The target was the transcriptional repressor NrdR, from Bacteria candidate phyla.

Target sequence: MRCPVCNFYDTKVVDSRLLPEGLSIRRRRECEKCQFRFSTLEEIELLDLTVVKRDGTREAYNRGKIEEGLHNALEKRPYTAENFQLLIHAIERDIQKRKKREITTQDIGEIVMNRLKGFDKIAYIRFASVYRAFEDVETFQKELGKLLGRAAAQPSPKRRRGRLKKKIKK

Starting binder sequence: NNMTPKERLKAEVLAVYDELDPLLDKLLPLMEEWIRRMDAGDESPETEREIDRLEVEINEVAKKSLAIQKANREAFIEFFAPLL

Structure prediction before any mutation:
Amino acid sequence: MRCPVCNFYDTKVVDSRLLPEGLSIRRRRECEKCQFRFSTLEEIELLDLTVVKRDGTREAYNRGKIEEGLHNALEKRPYTAENFQLLIHAIERDIQKRKKREITTQDIGEIVMNRLKGFDKIAYIRFASVYRAFEDVETFQKELGKLLGRAAAQPSPKRRRGRLKKKIKK
Amino acid sequence: NNMTPKERLKAEVLAVYDELDPLLDKLLPLMEEWIRRMDAGDESPETEREIDRLEVEINEVAKKSLAIQKANREAFIEFFAPLL
């Protein structure tokens, strides 16, 4: 790797550390010519992944589009830059677990929604309304009821608010 | 004035979120409390009434959000879910 200061073509690795998630390697390097020390970060890339959109068009996977969509879903919601990066990494890990060179926007949307649900329930509802193309309030309430019912995760079937309220009152 | 149609759509959507978010922030802990009380056999008609009131308000605000999305479907997808 070239030195960023003097452009000498060879720098040596003087230390390597695996970051806590095990998905990135930080290396310290020293230029063999000018002794400038710098750090590099090795990360896994999804460069060979093709996204098949709902209209059948194909494009290369773009992390920036997921980031942009999540940023907009999280507008005015509290989060740290660190926690946002962890969310992005978790989504990309779930995409990689599919072990396919192609993925549909439907599959990506489901992965994003599953991770967003655990991150911020309100942002989840915002994103789901777009992804699932909610056309009416009844569909919106159904998703809200699923979110709240899952948060209550009880063995008793008869007292879960929302879903049970609608079914009992039939 | 100098706002693009996309910027105006974002402003409309964020205004709806400003109405919706406080209602959802109130509703979620009340539902958790209601479920906890029901599991302990401790009924709370007051909690149920407040939940019902919030759900009515949430439905009215949700209608605004859905109407904006329906009228601006392609721009809204590009803005919130550009991979769709």

All structures and effects described here were computed by a structure prediction model rather than measured, and real binding may differ.

## Variant 1: positions 14 and 83

With L14Y and L83F, the binder was predicted to bind more avidly. In helix 1, Y14 kept the leucine's contact with target E75 and added a hydrogen bond to the backbone of target N72. In the C-terminal tail, F83 retained target K65, I66 and I108 and also reached G109 and F127, suggesting a better fit to this largely nonpolar site. The pair was carried forward as the parent sequence, although their contributions could not be separated.

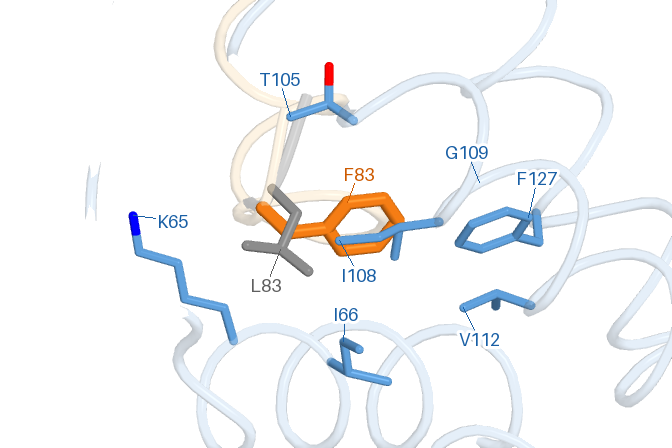
L83F is shown near target I66, I108, G109 and F127, with the old side chain gray, the new one orange and target residues blue. Throughout, dashed lines are the polar contacts of just the one model drawn; only those that persist from model to model count as bonds in the text.

## Variant 2: positions 25, 63 and 84

Next to the parent sequence, the D25E, K63R and L84Q variant bound better in the model. E25 preserved a salt bridge with target R77, and R63 still lay against target V137. The terminal Q84 gave up a backbone hydrogen bond to target K53 but formed one to T105 and contacted R54, while staying against Y131. These contacts did not single out a cause, and all three substitutions were retained.

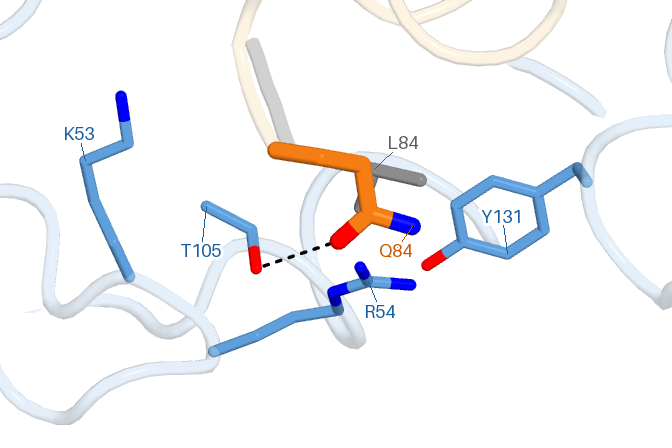
L84Q is shown with target K53, R54, T105 and Y131.

## Variant 3: positions 28 and 79

Predicted binding improved with L28I and F79I. Residue 28, in helix 1, moved from target K121 to I122 and L148, more natural partners for an aliphatic side chain, and neighbouring L27 gained target L144 and L148. In helix 3, I79 added close packing to an existing backbone hydrogen bond with target N72. Both substitutions entered the parent sequence.

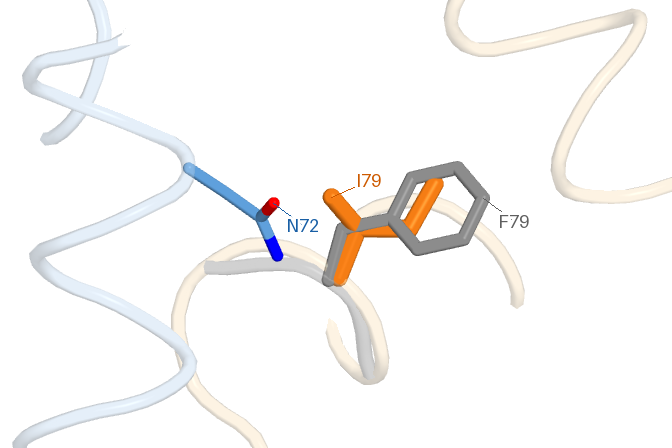
F79I is shown beside target N72.

## Variant 4: positions 48, 52 and 84

With E48Q, D52Y and Q84A, the binder was expected to bind much as before. The two helix 2 substitutions removed a marginal contact and a salt bridge, respectively, with target R150. A84 replaced the glutamine's contacts with a backbone hydrogen bond to target K53. None of the lost interactions appeared essential, and the parent sequence was kept.

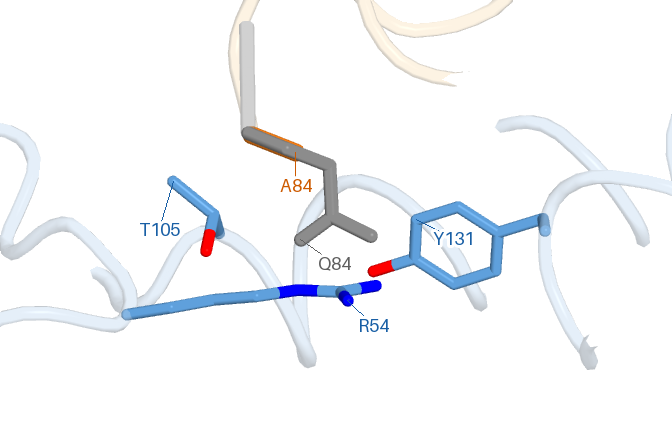
Q84A is shown with target R54, T105 and Y131.

## Variant 5: positions 14, 51 and 69

The Y14E, I51W and Q69N variant was predicted to bind far worse than the parent sequence and was discarded. E14 lost the hydrogen bond to target N72 and placed a negative charge beside target E75, a plausible source of repulsion. In helix 2, the shorter N69 no longer hydrogen-bonded to target S129, and W51 found no stable partner. The binder also settled in a different position.

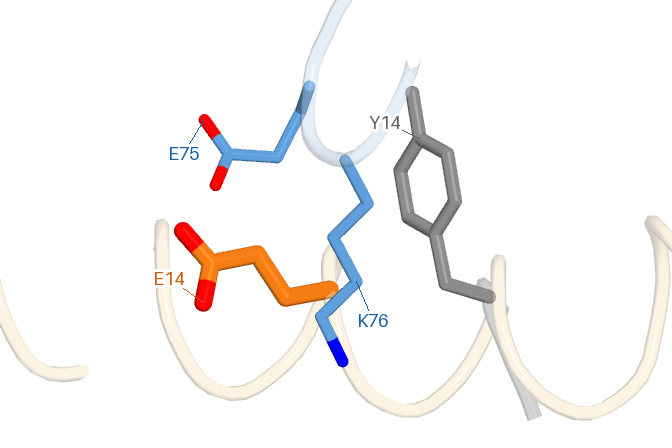
Y14E is shown near target E75 and K76, with the old binder superposed on the new pose.

## Variant 6: positions 18 and 25

Modelled binding was essentially unchanged by D18R and E25D. Reversing the charge at position 18 removed a salt bridge to target K76, while D25 kept its bridge to target R77 but left I122. Either acid therefore seemed adequate at position 25. A new salt bridge between binder K6 and target E68 may have offset the losses. Neither substitution was adopted.

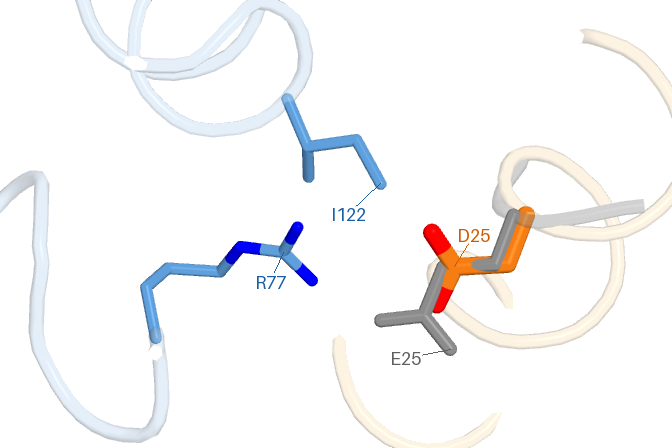
E25D is shown with target R77 and I122.

## Variant 7: positions 24, 66 and 80

With L24Y, L66A and F80Q, the binder was predicted to bind far less avidly. Y24 traded target L144 for I125, A66 lost the leucine's packing against target F134, D136 and V137, and Q80 kept target V130 but not N72 or A73. Disturbing hydrophobic contacts in all three helices probably explained the decline, and the variant was set aside.

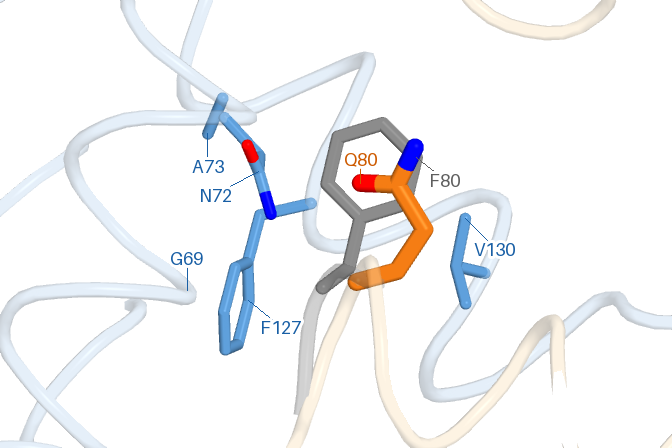
F80Q is shown among target G69, N72, A73, F127 and V130.

## Variant 8: positions 65, 75 and 76

Relative to the parent sequence, the S65L, A75L and F76A variant bound better in the prediction. L65 only grazed target S129, L75 made no lasting contact, and A76 lost most of the phenylalanine's contact with target V130. These changes did not explain the gain. Elsewhere, binder K6 paired with target E68 and Y14 gained a second hydrogen bond to target N72, so the effect may have been indirect. This variant became the parent sequence.

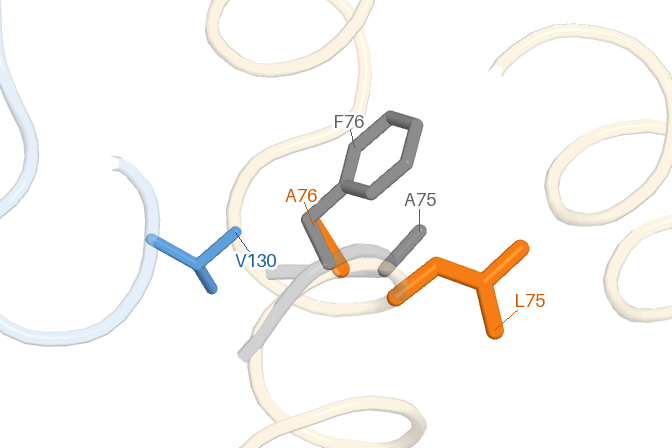
F76A and A75L are shown with target V130.

## Variant 9: positions 14, 55 and 82

Predicted binding was severely impaired by Y14L, E55D and P82A, and none was kept. L14 touched target E75 and K76 but lacked both hydrogen bonds to N72. In helix 2, D55 paired with target R163 and K167 instead of R150 and R159, while A82 in the tail lost target G69. The binder was displaced, breaking the salt bridge between its D21 and target R77.

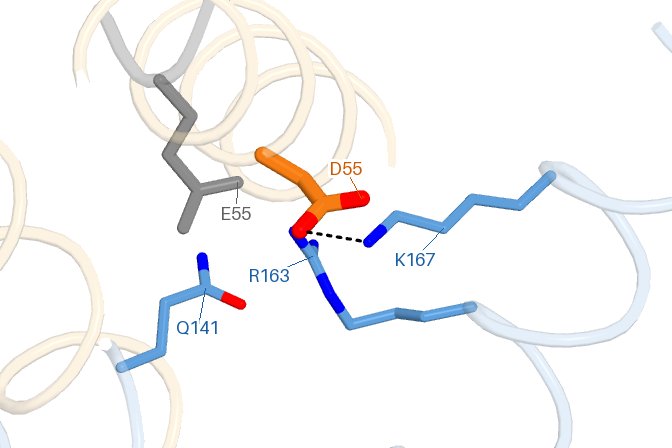
E55D is shown with target Q141, R163 and K167, with the old binder superposed on the new pose.

## Variant 10: positions 14 and 84

With Y14F and Q84L, the binder was expected to bind about as avidly as before. F14 rested against target N72 and E75 without hydrogen bonds, suggesting that the ring mattered more than the hydroxyl. L84 lost a hydrogen bond to target R54 but packed against R54, T105 and Y131. The parent sequence remained in place.

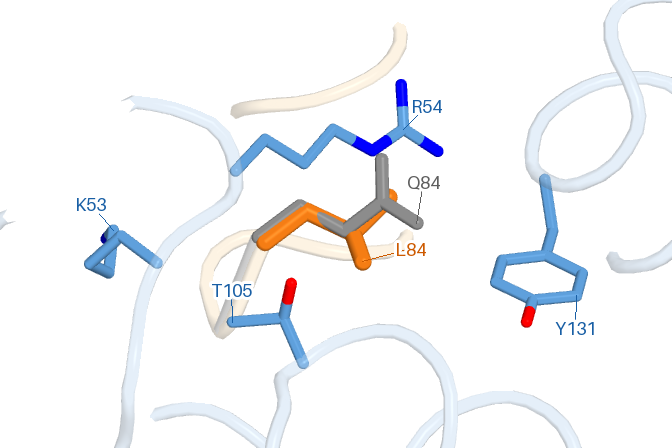
Q84L is shown with target K53, R54, T105 and Y131.

## Variant 11: positions 17, 24 and 83

The Y17F, L24G and F83Y variant bound far worse than the parent sequence in the model and was dropped. F17 kept target R126, but G24 had no side chain to place between target I122 and L144. Y83 left target G109, F127 and Y131 for a more polar region around E59 and N62, perhaps because its hydroxyl was difficult to bury. The binder's overall placement changed as well.

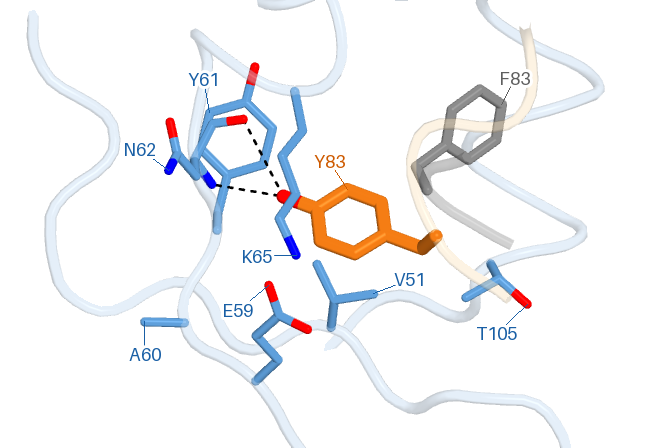
F83Y is shown near target V51, E59, N62, K65 and T105.

## Variant 12: positions 70 and 76

Computed binding was impaired by K70L and A76Y. L70, in helix 2, could not maintain the salt bridge to target E135. Y76 restored aromatic contact with target V130, but binder F80 lost target A73 and binder A81 lost target F127. Either the missing charge or crowding by the ring could have been responsible, and neither substitution was retained.

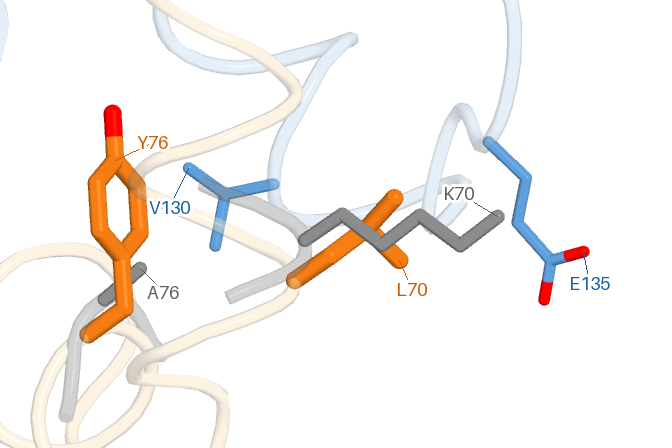
K70L and A76Y are shown with target V130 and E135.

## Variant 13: positions 51 and 76

With I51T and A76P, the binder was predicted to bind much less avidly. Both original residues had made only glancing contacts, with target R150 and V130 respectively; T51 brushed target R160, and P76 had no steady partner. Proline may have distorted helix 3, as the binder moved and lost interactions with target N72 and R77. The parent sequence was kept.

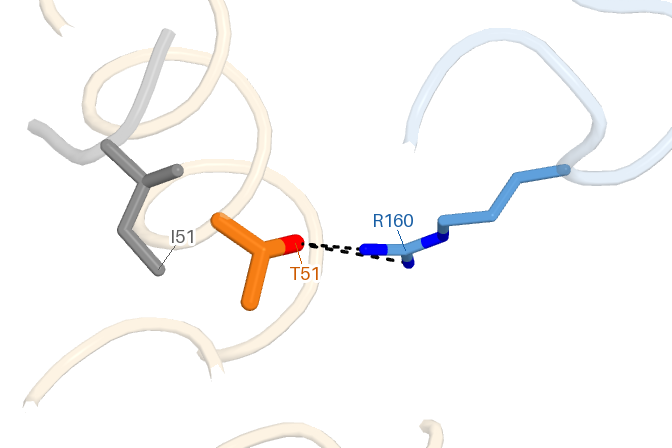
I51T is shown near target R160, with the old binder superposed on the new pose.

## Variant 14: positions 17, 53 and 79

Compared with the parent sequence, the Y17D, R53I and I79M variant was modelled to bind far worse. D17 still met target R126, M79 still held target N72, and residue 53 stayed clear of the target, so local contacts offered little explanation. The binder nevertheless shifted, and its K10 and Y14 lost their hydrogen bonds to target N72. The variant was not pursued.

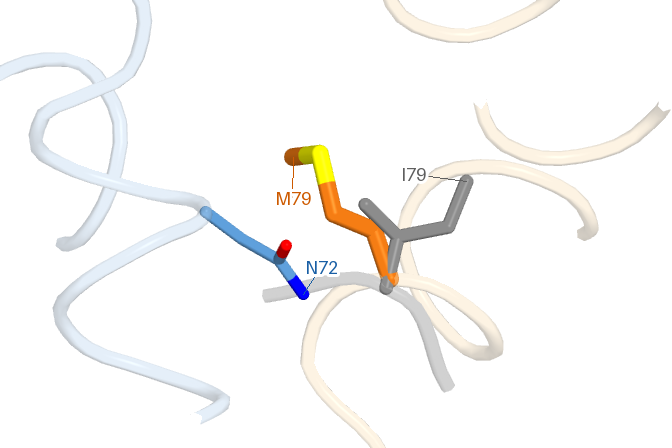
I79M is shown beside target N72.

## Variant 15: positions 51, 63 and 84

Predicted binding fell sharply with I51L, R63K and Q84L, which were discarded. L51 met target R160, K63 kept target V137, and L84 exchanged target R54 and Y131 for a backbone hydrogen bond to T105 as the binder repositioned. Because K63 had been present in early designs and Q84L was tolerated in variant 10, I51L was the likeliest cause, possibly through the binder's own packing.

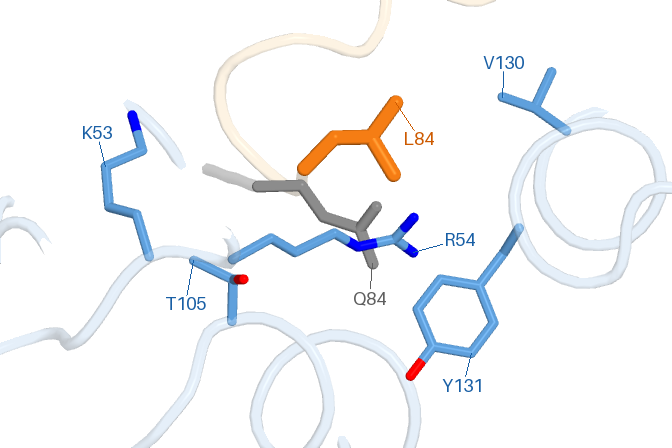
Q84L is shown with target K53, R54, T105, V130 and Y131.

## Variant 16: positions 20 and 80

With L20Y and F80Y, the binder was expected to bind far less avidly. Y20, in helix 1, only skimmed target I125, S129 and F140. Y80 added contacts with target G69 and F127 and a hydrogen bond to the backbone of A73. The extra bulk may have forced the accompanying rearrangement, in which binder K10 and Y14 lost their hydrogen bonds to target N72. The parent sequence stood.

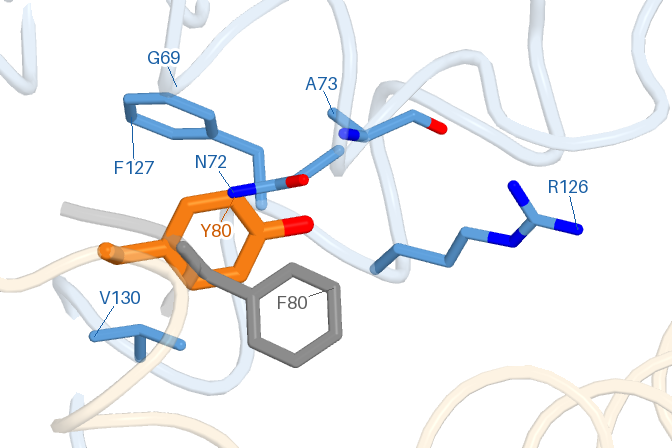
F80Y is shown among target G69, N72, A73, R126, F127 and V130.

## Variant 17: positions 24, 66 and 84

Next to the parent sequence, the L24I, L66Y and Q84G variant was predicted to bind far worse and was set aside. I24 contacted target F140 instead of L144, and G84 made only backbone hydrogen bonds, to target R54 and T105. Y66 spread across target F134 to V137 and F140. This broader contact apparently did not compensate for losses along helix 1, where D21 released target R77 and L27 left target L144 and L148.

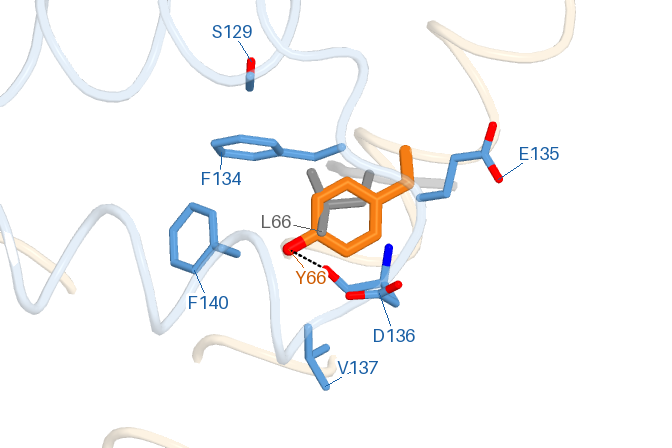
L66Y is shown with target S129, F134, E135, D136, V137 and F140.

## Variant 18: positions 43, 60 and 69

Modelled binding was little changed by E43Q, E60I and Q69L. Loop residue 43 lost target K158, and residue 60 had no steady partner in either form. L69 replaced the hydrogen bond to target S129 with packing against S129 and V130, suggesting that this bond was dispensable. The substitutions were not carried forward.

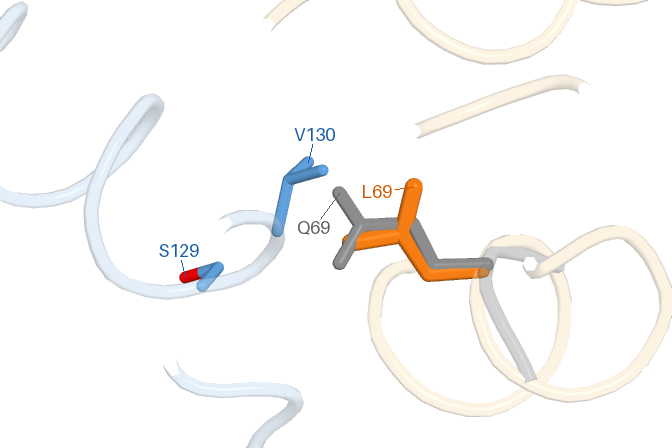
Q69L is shown with target S129 and V130.

## The final design and the target's preferences

Variant 8 was the best design overall, combining L14Y, D25E, L28I, K63R, S65L, A75L, F76A, F79I, L83F and L84Q. Its interface was modelled with confidence, and it was predicted to bind far better than the starting binder.

Final binder sequence: NNMTPKERLKAEVYAVYDELDPLLEKLIPLMEEWIRRMDAGDESPETEREIDRLEVEINEVARKLLAIQKANRELAIEIFAPFQ

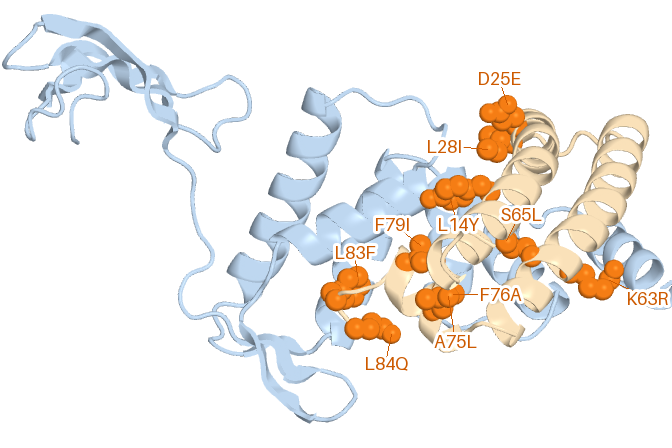
The final complex is shown with the target pale blue, the binder pale orange and the side chains that differ from the start as orange spheres.

The predictions favored an aromatic residue at binder position 14, against target N72 and E75, and aliphatic residues at 24, 27 and 28, against target I122, L144 and L148. Acids at 21 and 25 complemented target R77, with D21 also pairing with R126. Further along the binder, the model favored leucine at 66 against target F134, lysine at 70 opposite target E135, and phenylalanines at 80 and 83 against the surface formed by target A73, I108, F127 and V130. Binder positions 18, 52, 69 and 84 accepted quite different side chains.

Because substitutions were always made in groups, the features to avoid were also inferences. Predicted binding declined in every variant that replaced binder Y17, L24, I51, L66 or F80, and in those that put an acid at 14, tyrosine at 83, or tyrosine or proline at 76. Overall, the predictions favored well-fitting nonpolar side chains flanked by complementary charges, rather than larger residues that added contacts while unsettling the rest of the interface.